Biochemist: Which surface of the target does the binder cover?

Structural biologist: Mostly β-strands, with some neighbouring loops, on a lipocalin/cytosolic fatty-acid binding domain-containing protein from Emiliania huxleyi. The structures and outcomes here all come from computational prediction, so real binding could differ.

Biochemist: The target's sequence is: MPSAVKDVEIAEGVVTHTYTLLKMIKVKQTLDPAATEPVEGSENGDRVLLLARWDADTCSLVFHKTFPDRQLVETMTNAVSEDGATMTVTLTTTSKGGQSVTTVDTFSRARDSKRWSSG

The starting binder, a nanobody, is: QVQLQESGGGLVQPGGSLRLSCAASGSISDIDIVGWYRQAPGKQREPVAISRFLYLPLYAEPVKGRFTISRDNAQNKVYLQMNSLKPEDTAVYYCWLYRYSDNSESWGQGTQVTVSS

A model of the two together, with the target as the first chain:
């Protein structure tokens, strides 16, 4: 995993997710996992539609992201280990033409920190 | 570990253009991340451009609209087209690759770009 930092904060039923990769890719979003309508946002100059859900079967926070102007769909699954120290992030990106790329990355944190670090 | 070798640097007048090339000794997969970094004298190495497959490339603010990163995975090459060059772009430019197959990070040796009248 390249150098990355992820902050996840849950307050009053909403999730604030901040993600920095390579000191250049920066994402901040606040999403209600109970929402049924996507939230419109912007990511690095692209229009994006965002939806979050909790998957109780896998104990995972799932972000669905659509880039309508590029016809690109992204699913990010964030699964925290039973001891709370490790997060496994599975990211699948699919294009209009059916090309798909999946990466799996591991983050760790100290002692109930909101901050997760790669590698 | 993959070896990276840059070429295409040199001396150019302000407003000119250069195309940097980077040859990799091993395969570059679609999931791998490629980029260009630069280091000006007395400054820290900083990112210039990053390419991830399926995503729009990302650029540092000072180079947006002037620089274009591209990659040719079939030939194991990464490129940086630099247009409308300014004296502030003077730096050593480094090719960079992160490979997911072995979780390795590779740097080229760098190529000097000098923008001066």
């Amino acid at each position: 995993m390249p150098s990355a930092v992820k902050d996840v904060e849950i307050a009053e039923g909403v999730v604030t997710h901040t993600y920095t990769l390579l000191k250049m890719i920066k994402v901040k979003q606040t999403l209600d996992p109970a929402a049924t309508e996507p939230v419109e946002g912007s990511e690095n100059g692209d229009r994006v539609l965002l939806l979050a859900r909790w998957d109780a079967d896998t104990c995972s926070l799932v972000f669905h992201k659509t880039f309508p102007d590029r016809q690109l769909v992204e699913t990010m699954t964030n699964a925290v280990s039973e001891d709370g120290a490790t997060m496994t992030v599975t990211l699948t990106t699919t294009s209009k033409g059916g090309q798909s790329v999946t990466t799996v990355d591991t983050f760790s944190r100290a002692r109930d920190s909101k901050r997760w670090s790669s590698g | 570990q993959v070896q990276l070798q840059e070429s295409g640097g040199g001396l150019v007048q302000p407003g000119g253009s250069l195309r940097l090339s980077c040859a990799a000794s091993g395969s570059i997969s679609d999931i791998d991340i490629v980029g260009w970094y630069r280091q000006a004298p007395g400054k820290q190495r900083e990112p210039v451009a990053i390419s991830r497959f399926l995503y729009l490339p990302l650029y540092a603010e000072p180079v947006k609209g002037r620089f274009t990163i591209s990659r040719d995975n079939a030939q194991n090459k990464v490129y940086l087209q630099m247009n409308s060059l300014k004296p502030e772009d003077t730096a050593v430019y480094y090719c960079w690759l992160y490979r997911y197959s072995d979780n390795s990070e590779s740097w080229g040796q760098g190529t000097q770009v000098t923008v001066s009248s």

Numbering runs sequentially along each chain, and every edit is on the binder. What about phenylalanine in place of Tyr59, with arginine in place of Asn103?

Structural biologist: Tyr59 in CDR2 grazes target Met24, and Asn103 in CDR3 grazes target Met1. The predicted effect is positive, making this the baseline, our best design so far. Phe59 changes little, while Arg103 forms a salt bridge with target Asp105 and hydrogen-bonds to the Val104 backbone. That charge pairing probably helps, though the edits come together.

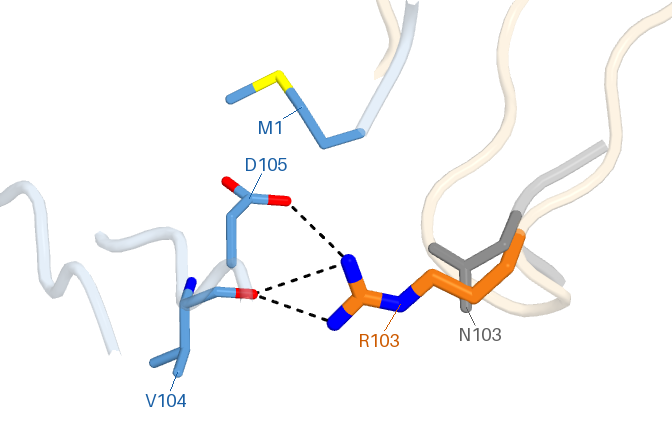
Arginine in place of Asn103 near target Met1, Val104 and Asp105, with the old side chain gray, the new one orange and target residues blue. In every panel, a dashed line is a polar contact in that particular model; the text follows the consensus of the predictions, so the two can differ.

Biochemist: Glutamate in place of Ile50, and tyrosine in place of Arg52?

Structural biologist: In CDR2, Ile50 rests against target Leu22 and Met24, and Arg52 brushes Leu21. The design ranks far lower, with no reliable placement on the target. Pushing a charge into that hydrophobic patch could be costly, though the tyrosine may share the blame.

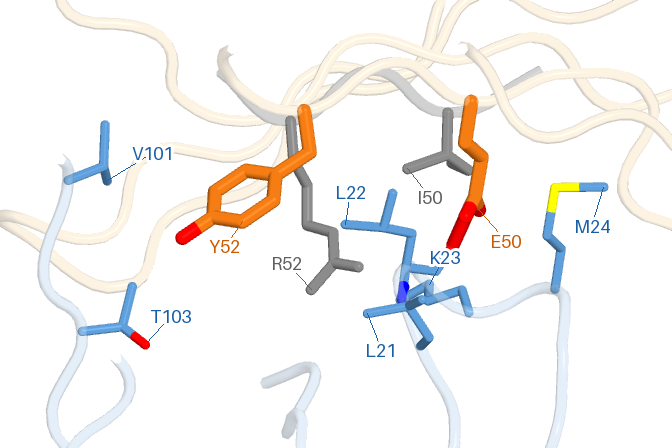
Glutamate in place of Ile50 and tyrosine in place of Arg52, near target Leu21, Leu22 and Met24.

Biochemist: How about alanine in place of Pro57, and tyrosine in place of Phe59?

Structural biologist: Pro57 in CDR2 has no consistent partner, and Phe59 only skims target Met24. The ranking is essentially unchanged, so the baseline stays. Both new residues lightly touch target Asn44, and Tyr59 also Ile25, suggesting peripheral roles.

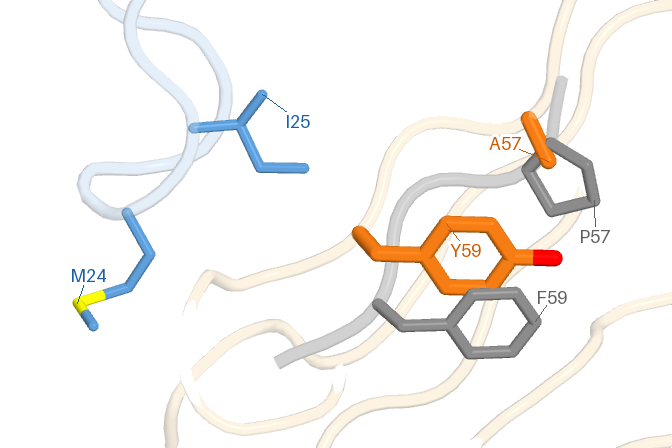
Alanine in place of Pro57 and tyrosine in place of Phe59, near target Met24 and Ile25.

Biochemist: And isoleucine in place of both Leu54 and Leu58?

Structural biologist: Both are in CDR2: Leu54 lies against target Leu72, Thr93 and Ser95, and Leu58 against Met24, Ile25 and Asn44. This ranks lower. The isoleucines keep the same partners, so the contacts don't explain the drop.

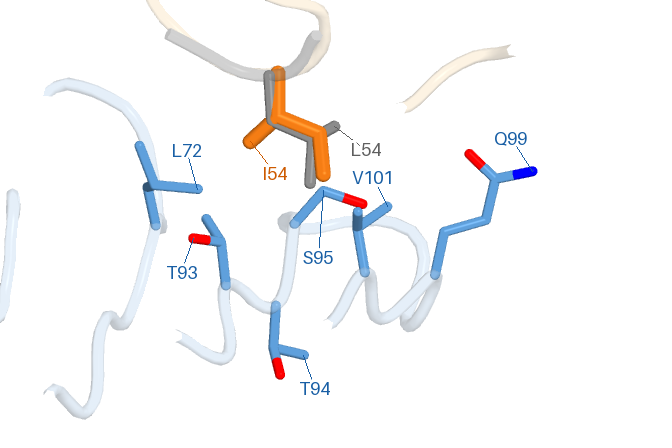
Isoleucine in place of Leu54, near target Leu72, Thr93 and Ser95.

Biochemist: What happens with lysine in place of both Ile31 and Arg52?

Structural biologist: Ile31 in CDR1 covers target Val101 and Thr103, while Arg52 just reaches Leu21. The design ranks higher and becomes the baseline. Lys31 keeps the Thr103 contact and hydrogen-bonds to the target's Thr102 backbone; Lys52 merely brushes Leu91. Binder Tyr100 also trades target Asp105 for a hydrogen bond to the Val104 backbone. Engaging this strand's backbone may be the benefit.

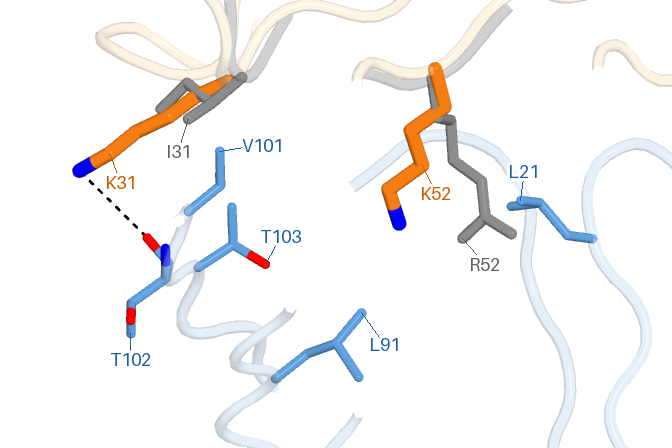
Lysine in place of Ile31 and Arg52, near target Leu21, Leu91, Val101, Thr102 and Thr103.

Biochemist: Proline in place of Leu58, with tryptophan in place of Tyr100?

Structural biologist: Leu58 touches target Ile25 and Asn44; Tyr100 in CDR3 leans on Thr103 and bonds to the Val104 backbone. The predicted effect is strongly negative, and no dependable binding arrangement emerges. Proline might distort CDR2, or tryptophan might not fit where tyrosine does.

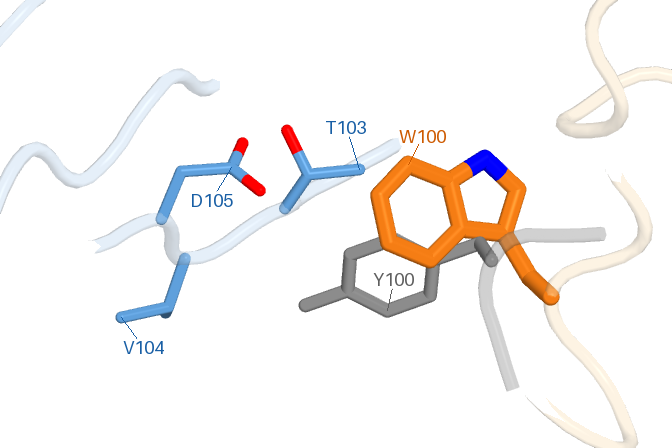
Tryptophan in place of Tyr100, overlaid on the baseline's pose, near target Thr103, Val104 and Asp105.

Biochemist: Tyrosine in place of Leu54, and glutamine in place of Tyr55?

Structural biologist: Leu54 contacts target Leu72, Thr93 and Ser95, and its backbone hydrogen-bonds to Arg70. Neighbouring Tyr55 lies against target Leu72 and Thr93, hydrogen-bonding to Glu74 and Thr93. The pair ranks lower. Tyr54 swaps target Arg70 and Leu72 for Val101, while Gln55 bonds to Lys26 and Glu74. Those polar contacts apparently cannot replace the lost packing.

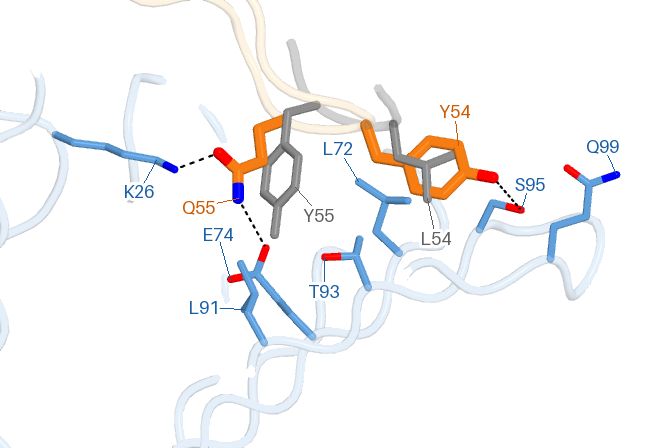
Tyrosine in place of Leu54 and glutamine in place of Tyr55, near target Lys26, Leu72, Glu74 and Thr93.

Biochemist: What of valine in place of Leu58, and histidine in place of Tyr98?

Structural biologist: Leu58 meets target Ile25 and Asn44. Tyr98 in CDR3 sits against target Met1 and Pro2, hydrogen-bonding to the Met1 backbone. The predicted effect is neutral, leaving the baseline in place. Val58 keeps leucine's partners and adds Met24, while His98 reproduces tyrosine's contacts, plausibly because it too is a ring that can hydrogen-bond.

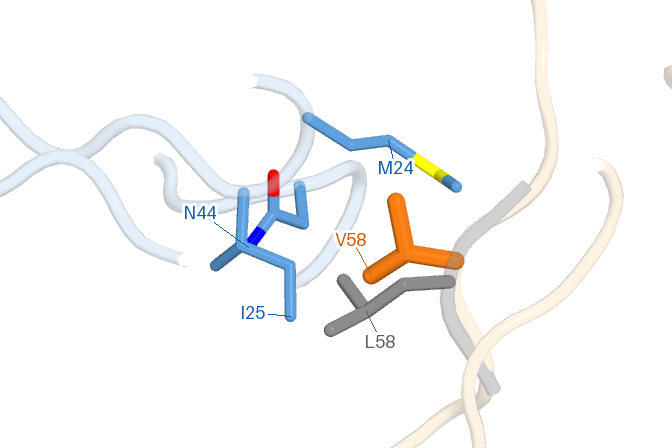
Valine in place of Leu58, near target Met24, Ile25 and Asn44.

Biochemist: Leucine in place of Phe59, plus asparagine in place of Tyr100?

Structural biologist: Phe59 hardly reaches target Met24, whereas Tyr100 engages Thr103 and the Val104 backbone. Here the predicted effect is negative. Leu59 stays marginal, and Asn100 keeps Thr103 but loses the hydrogen bond, perhaps being too short.

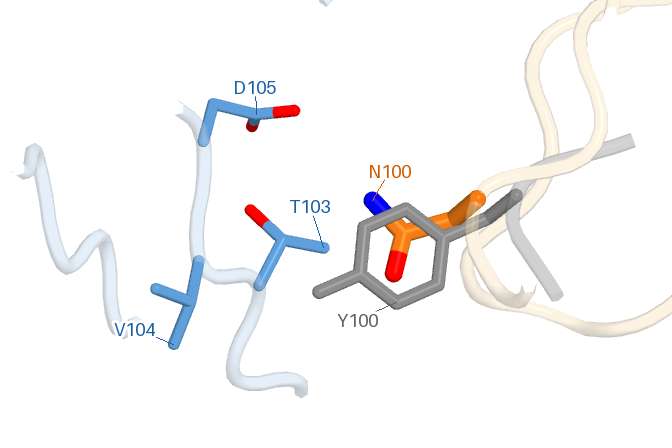
Asparagine in place of Tyr100, near target Thr103, Val104 and Asp105.

Biochemist: Proline in place of Leu54, and tyrosine in place of Leu56?

Structural biologist: Leu54 holds target Arg70, Leu72, Thr93 and Ser95; Leu56, also in CDR2, touches Asp46 and Arg70. The design ranks lower. Pro54 loses target Ser95, Tyr56 loses Asp46, and binder Tyr55 no longer hydrogen-bonds to target Thr93. The loop seems to seat less well, despite new contacts elsewhere.

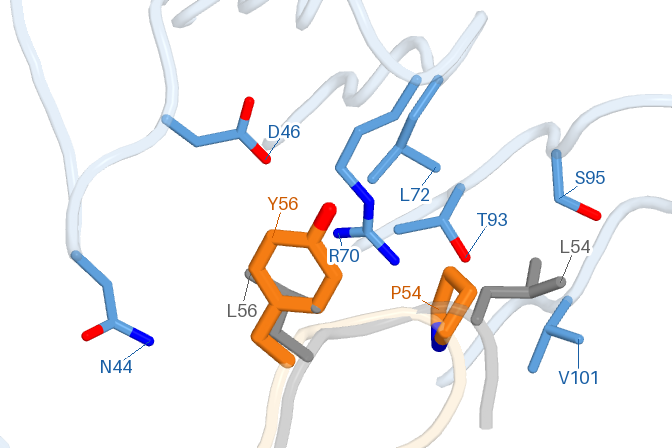
Proline in place of Leu54 and tyrosine in place of Leu56, near target Asp46, Arg70, Leu72, Thr93 and Ser95.

Biochemist: And leucine in place of Lys52, with glutamine in place of Tyr98?

Structural biologist: Lys52 skims target Leu91, and Tyr98 holds Met1 and Pro2. This one ranks much lower. Neither replacement finds a stable partner, and binder Ile33 loses target Pro2. Releasing the target's N-terminus is the likelier cause.

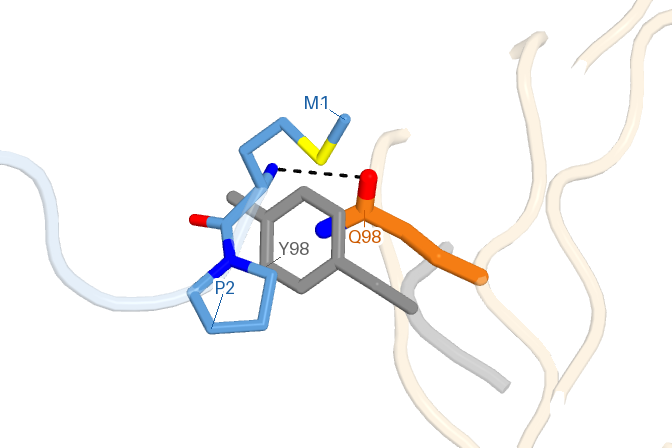
Glutamine in place of Tyr98, near target Met1 and Pro2.

Biochemist: What about tryptophan in place of both Leu54 and Leu56?

Structural biologist: Between them, the leucines touch target Asp46, Arg70, Leu72, Thr93 and Ser95. The predicted effect is negative. Trp56 adds target Phe67 and Leu72, but Trp54 shifts toward Gln99 and Val101, abandoning Leu72, Thr93 and the Arg70 hydrogen bond. Extra bulk seems a poor exchange for leucine's fit.

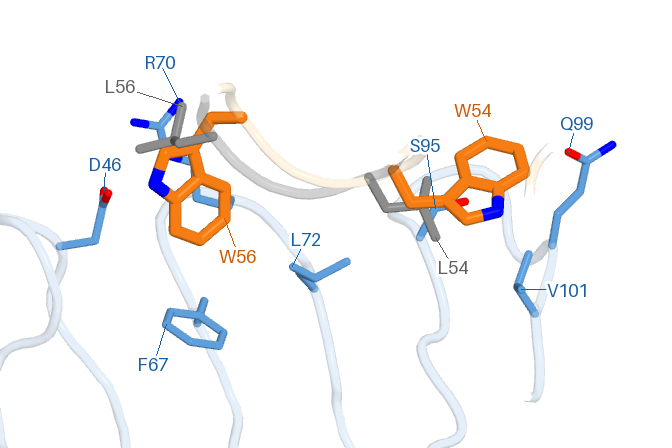
Tryptophan in place of Leu54 and Leu56, near target Phe67, Arg70, Leu72, Gln99 and Val101.

Biochemist: Tyrosine in place of Leu58, and isoleucine in place of Arg103?

Structural biologist: Leu58 rests on target Ile25 and Asn44, while Arg103 binds Asp105 and the Val104 backbone. This ranks below the baseline. Tyr58 keeps the same partners, but Ile103 only grazes Asp105. Its side chain offers neither charge nor hydrogen bonds, which probably explains the loss.

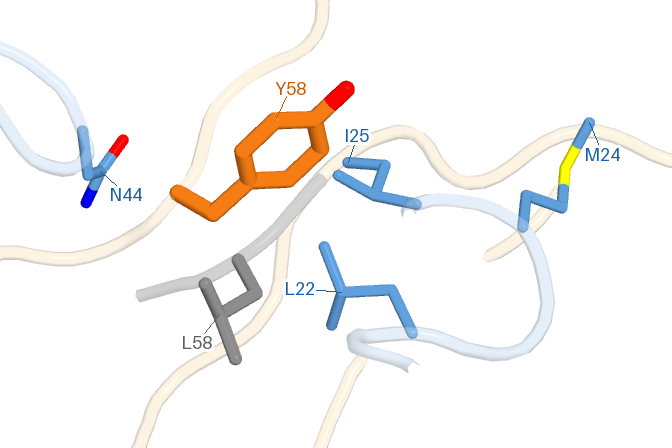
Tyrosine in place of Leu58, near target Met24, Ile25 and Asn44.

Biochemist: Asparagine in place of Asp30, with arginine in place of Leu58?

Structural biologist: Asp30 in CDR1 brushes target Val101, and Leu58 contacts Ile25 and Asn44. The predicted effect is positive, and both edits enter the baseline. Asn30 remains marginal. Arg58 keeps leucine's partners, adds target Met24 and forms a salt bridge with Glu43. Its long stem and charged tip seem to suit this mixed surface, though removing aspartate's charge could also contribute.

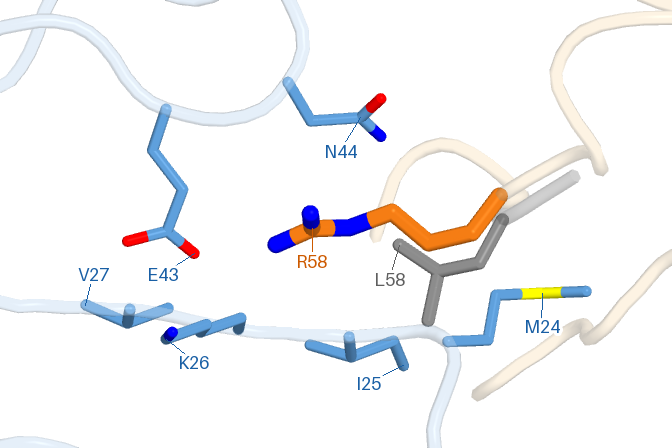
Arginine in place of Leu58, near target Met24, Ile25, Glu43 and Asn44.

Biochemist: Proline in place of Ile33, and phenylalanine in place of Arg103?

Structural biologist: Ile33 in CDR1 touches target Pro2, and Arg103 pairs with Asp105 and the Val104 backbone. The design ranks far lower, and its position on the target is uncertain. Phenylalanine cannot make a salt bridge, and proline may disturb CDR1; either could matter.

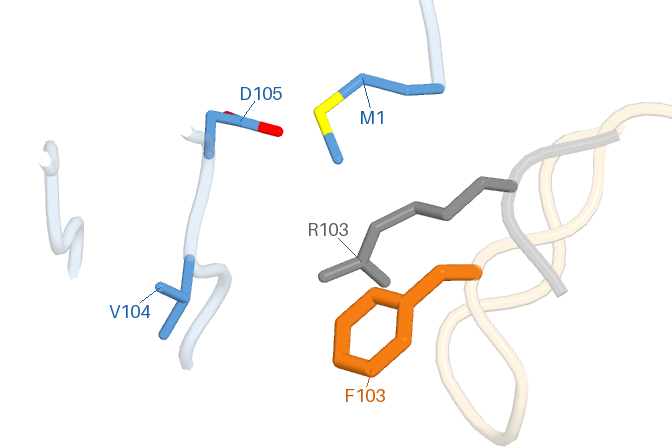
Phenylalanine in place of Arg103, near target Met1, Val104 and Asp105.

Biochemist: How about isoleucine in place of Phe53, and serine in place of Tyr55?

Structural biologist: Phe53 in CDR2 covers target Gln99 and Val101. Tyr55 now lies against target Phe67 and Thr93, bonding to Glu74 and Thr93. The predicted effect is negative. Ile53 only skims Val101, Ser55 only Glu74, and binder Leu54 loses target Arg70 and Leu72. The smaller side chains probably leave this surface underfilled.

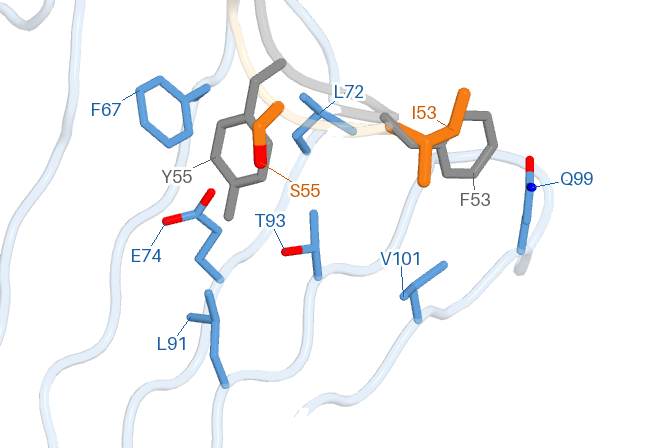
Isoleucine in place of Phe53 and serine in place of Tyr55, near target Phe67, Glu74, Thr93, Gln99 and Val101.

Biochemist: Isoleucine in place of Leu54, with valine in place of Tyr98?

Structural biologist: Leu54 engages target Arg70, Leu72, Thr93 and Ser95; Tyr98 engages Met1 and Pro2. The predicted effect is sharply negative. Ile54 has no lasting contact, Val98 keeps only Pro2, and binder Tyr55 loses its bond to target Glu74. Two separate anchors appear to weaken at once.

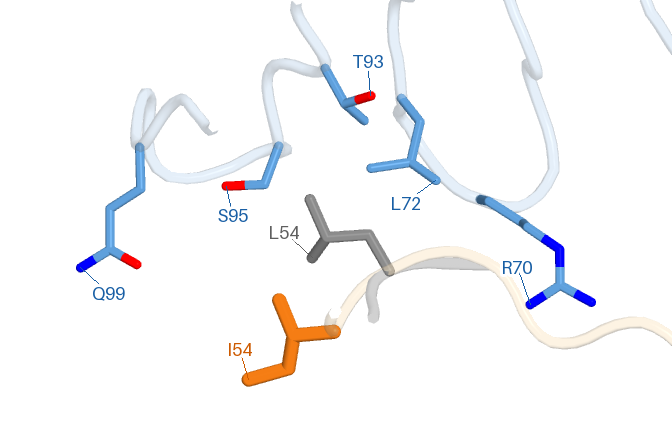
Isoleucine in place of Leu54, near target Arg70, Leu72, Thr93 and Ser95.

Biochemist: Tyrosine in place of Phe53, and serine in place of Arg58?

Structural biologist: Phe53 touches target Gln99 and Val101; Arg58 spans Met24, Ile25, Asn44 and Glu43. The design ranks about level, so the baseline stands. Tyr53 keeps Val101 and hydrogen-bonds to Gln99, while Ser58 keeps Ile25 and hydrogen-bonds to Asn44. Either these bonds compensate, or the lost Glu43 salt bridge matters little.

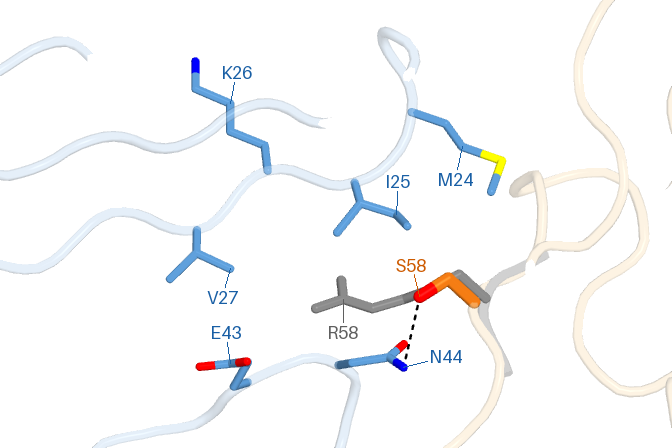
Serine in place of Arg58, near target Met24, Ile25, Glu43 and Asn44.

Biochemist: Which design is best overall?

Structural biologist: The one carrying Asn30, Lys31, Lys52, Arg58, Phe59 and Arg103. It ranks far higher than the start, with moderate confidence in its predicted interface.

Its sequence is: QVQLQESGGGLVQPGGSLRLSCAASGSISNKDIVGWYRQAPGKQREPVAISKFLYLPRFAEPVKGRFTISRDNAQNKVYLQMNSLKPEDTAVYYCWLYRYSDRSESWGQGTQVTVSS

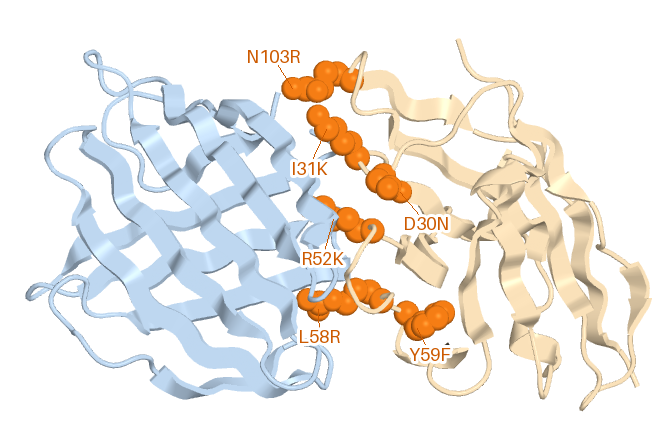
The final complex, with the target pale blue, the binder pale orange and side chains that differ from the start as orange spheres.

Biochemist: So what does this target want from a binder?

Structural biologist: Edits come in pairs, so single-position preferences are inferences. In CDR2, the predictions favor hydrophobic Ile50 against target Leu22 and Met24, an aromatic residue at 53 over target Val101, leucine at 54 against target Leu72 and Thr93, and Tyr55 reaching target Glu74. In CDR3, they favor a hydrogen-bonding ring at 98 for the target's N-terminus, Tyr100 along target Thr103 and Val104, and Arg103 opposite target Asp105. Lys31 suits the target's Thr102 backbone, and binder position 58 tolerates arginine, leucine, valine or serine.

The predictions disfavor replacing binder Leu54, shrinking Tyr55, removing the ring at 98 or making position 103 hydrophobic. Glutamate at 50 and proline at 33 or 58 are also suspect, each appearing only in a design that ranks far lower.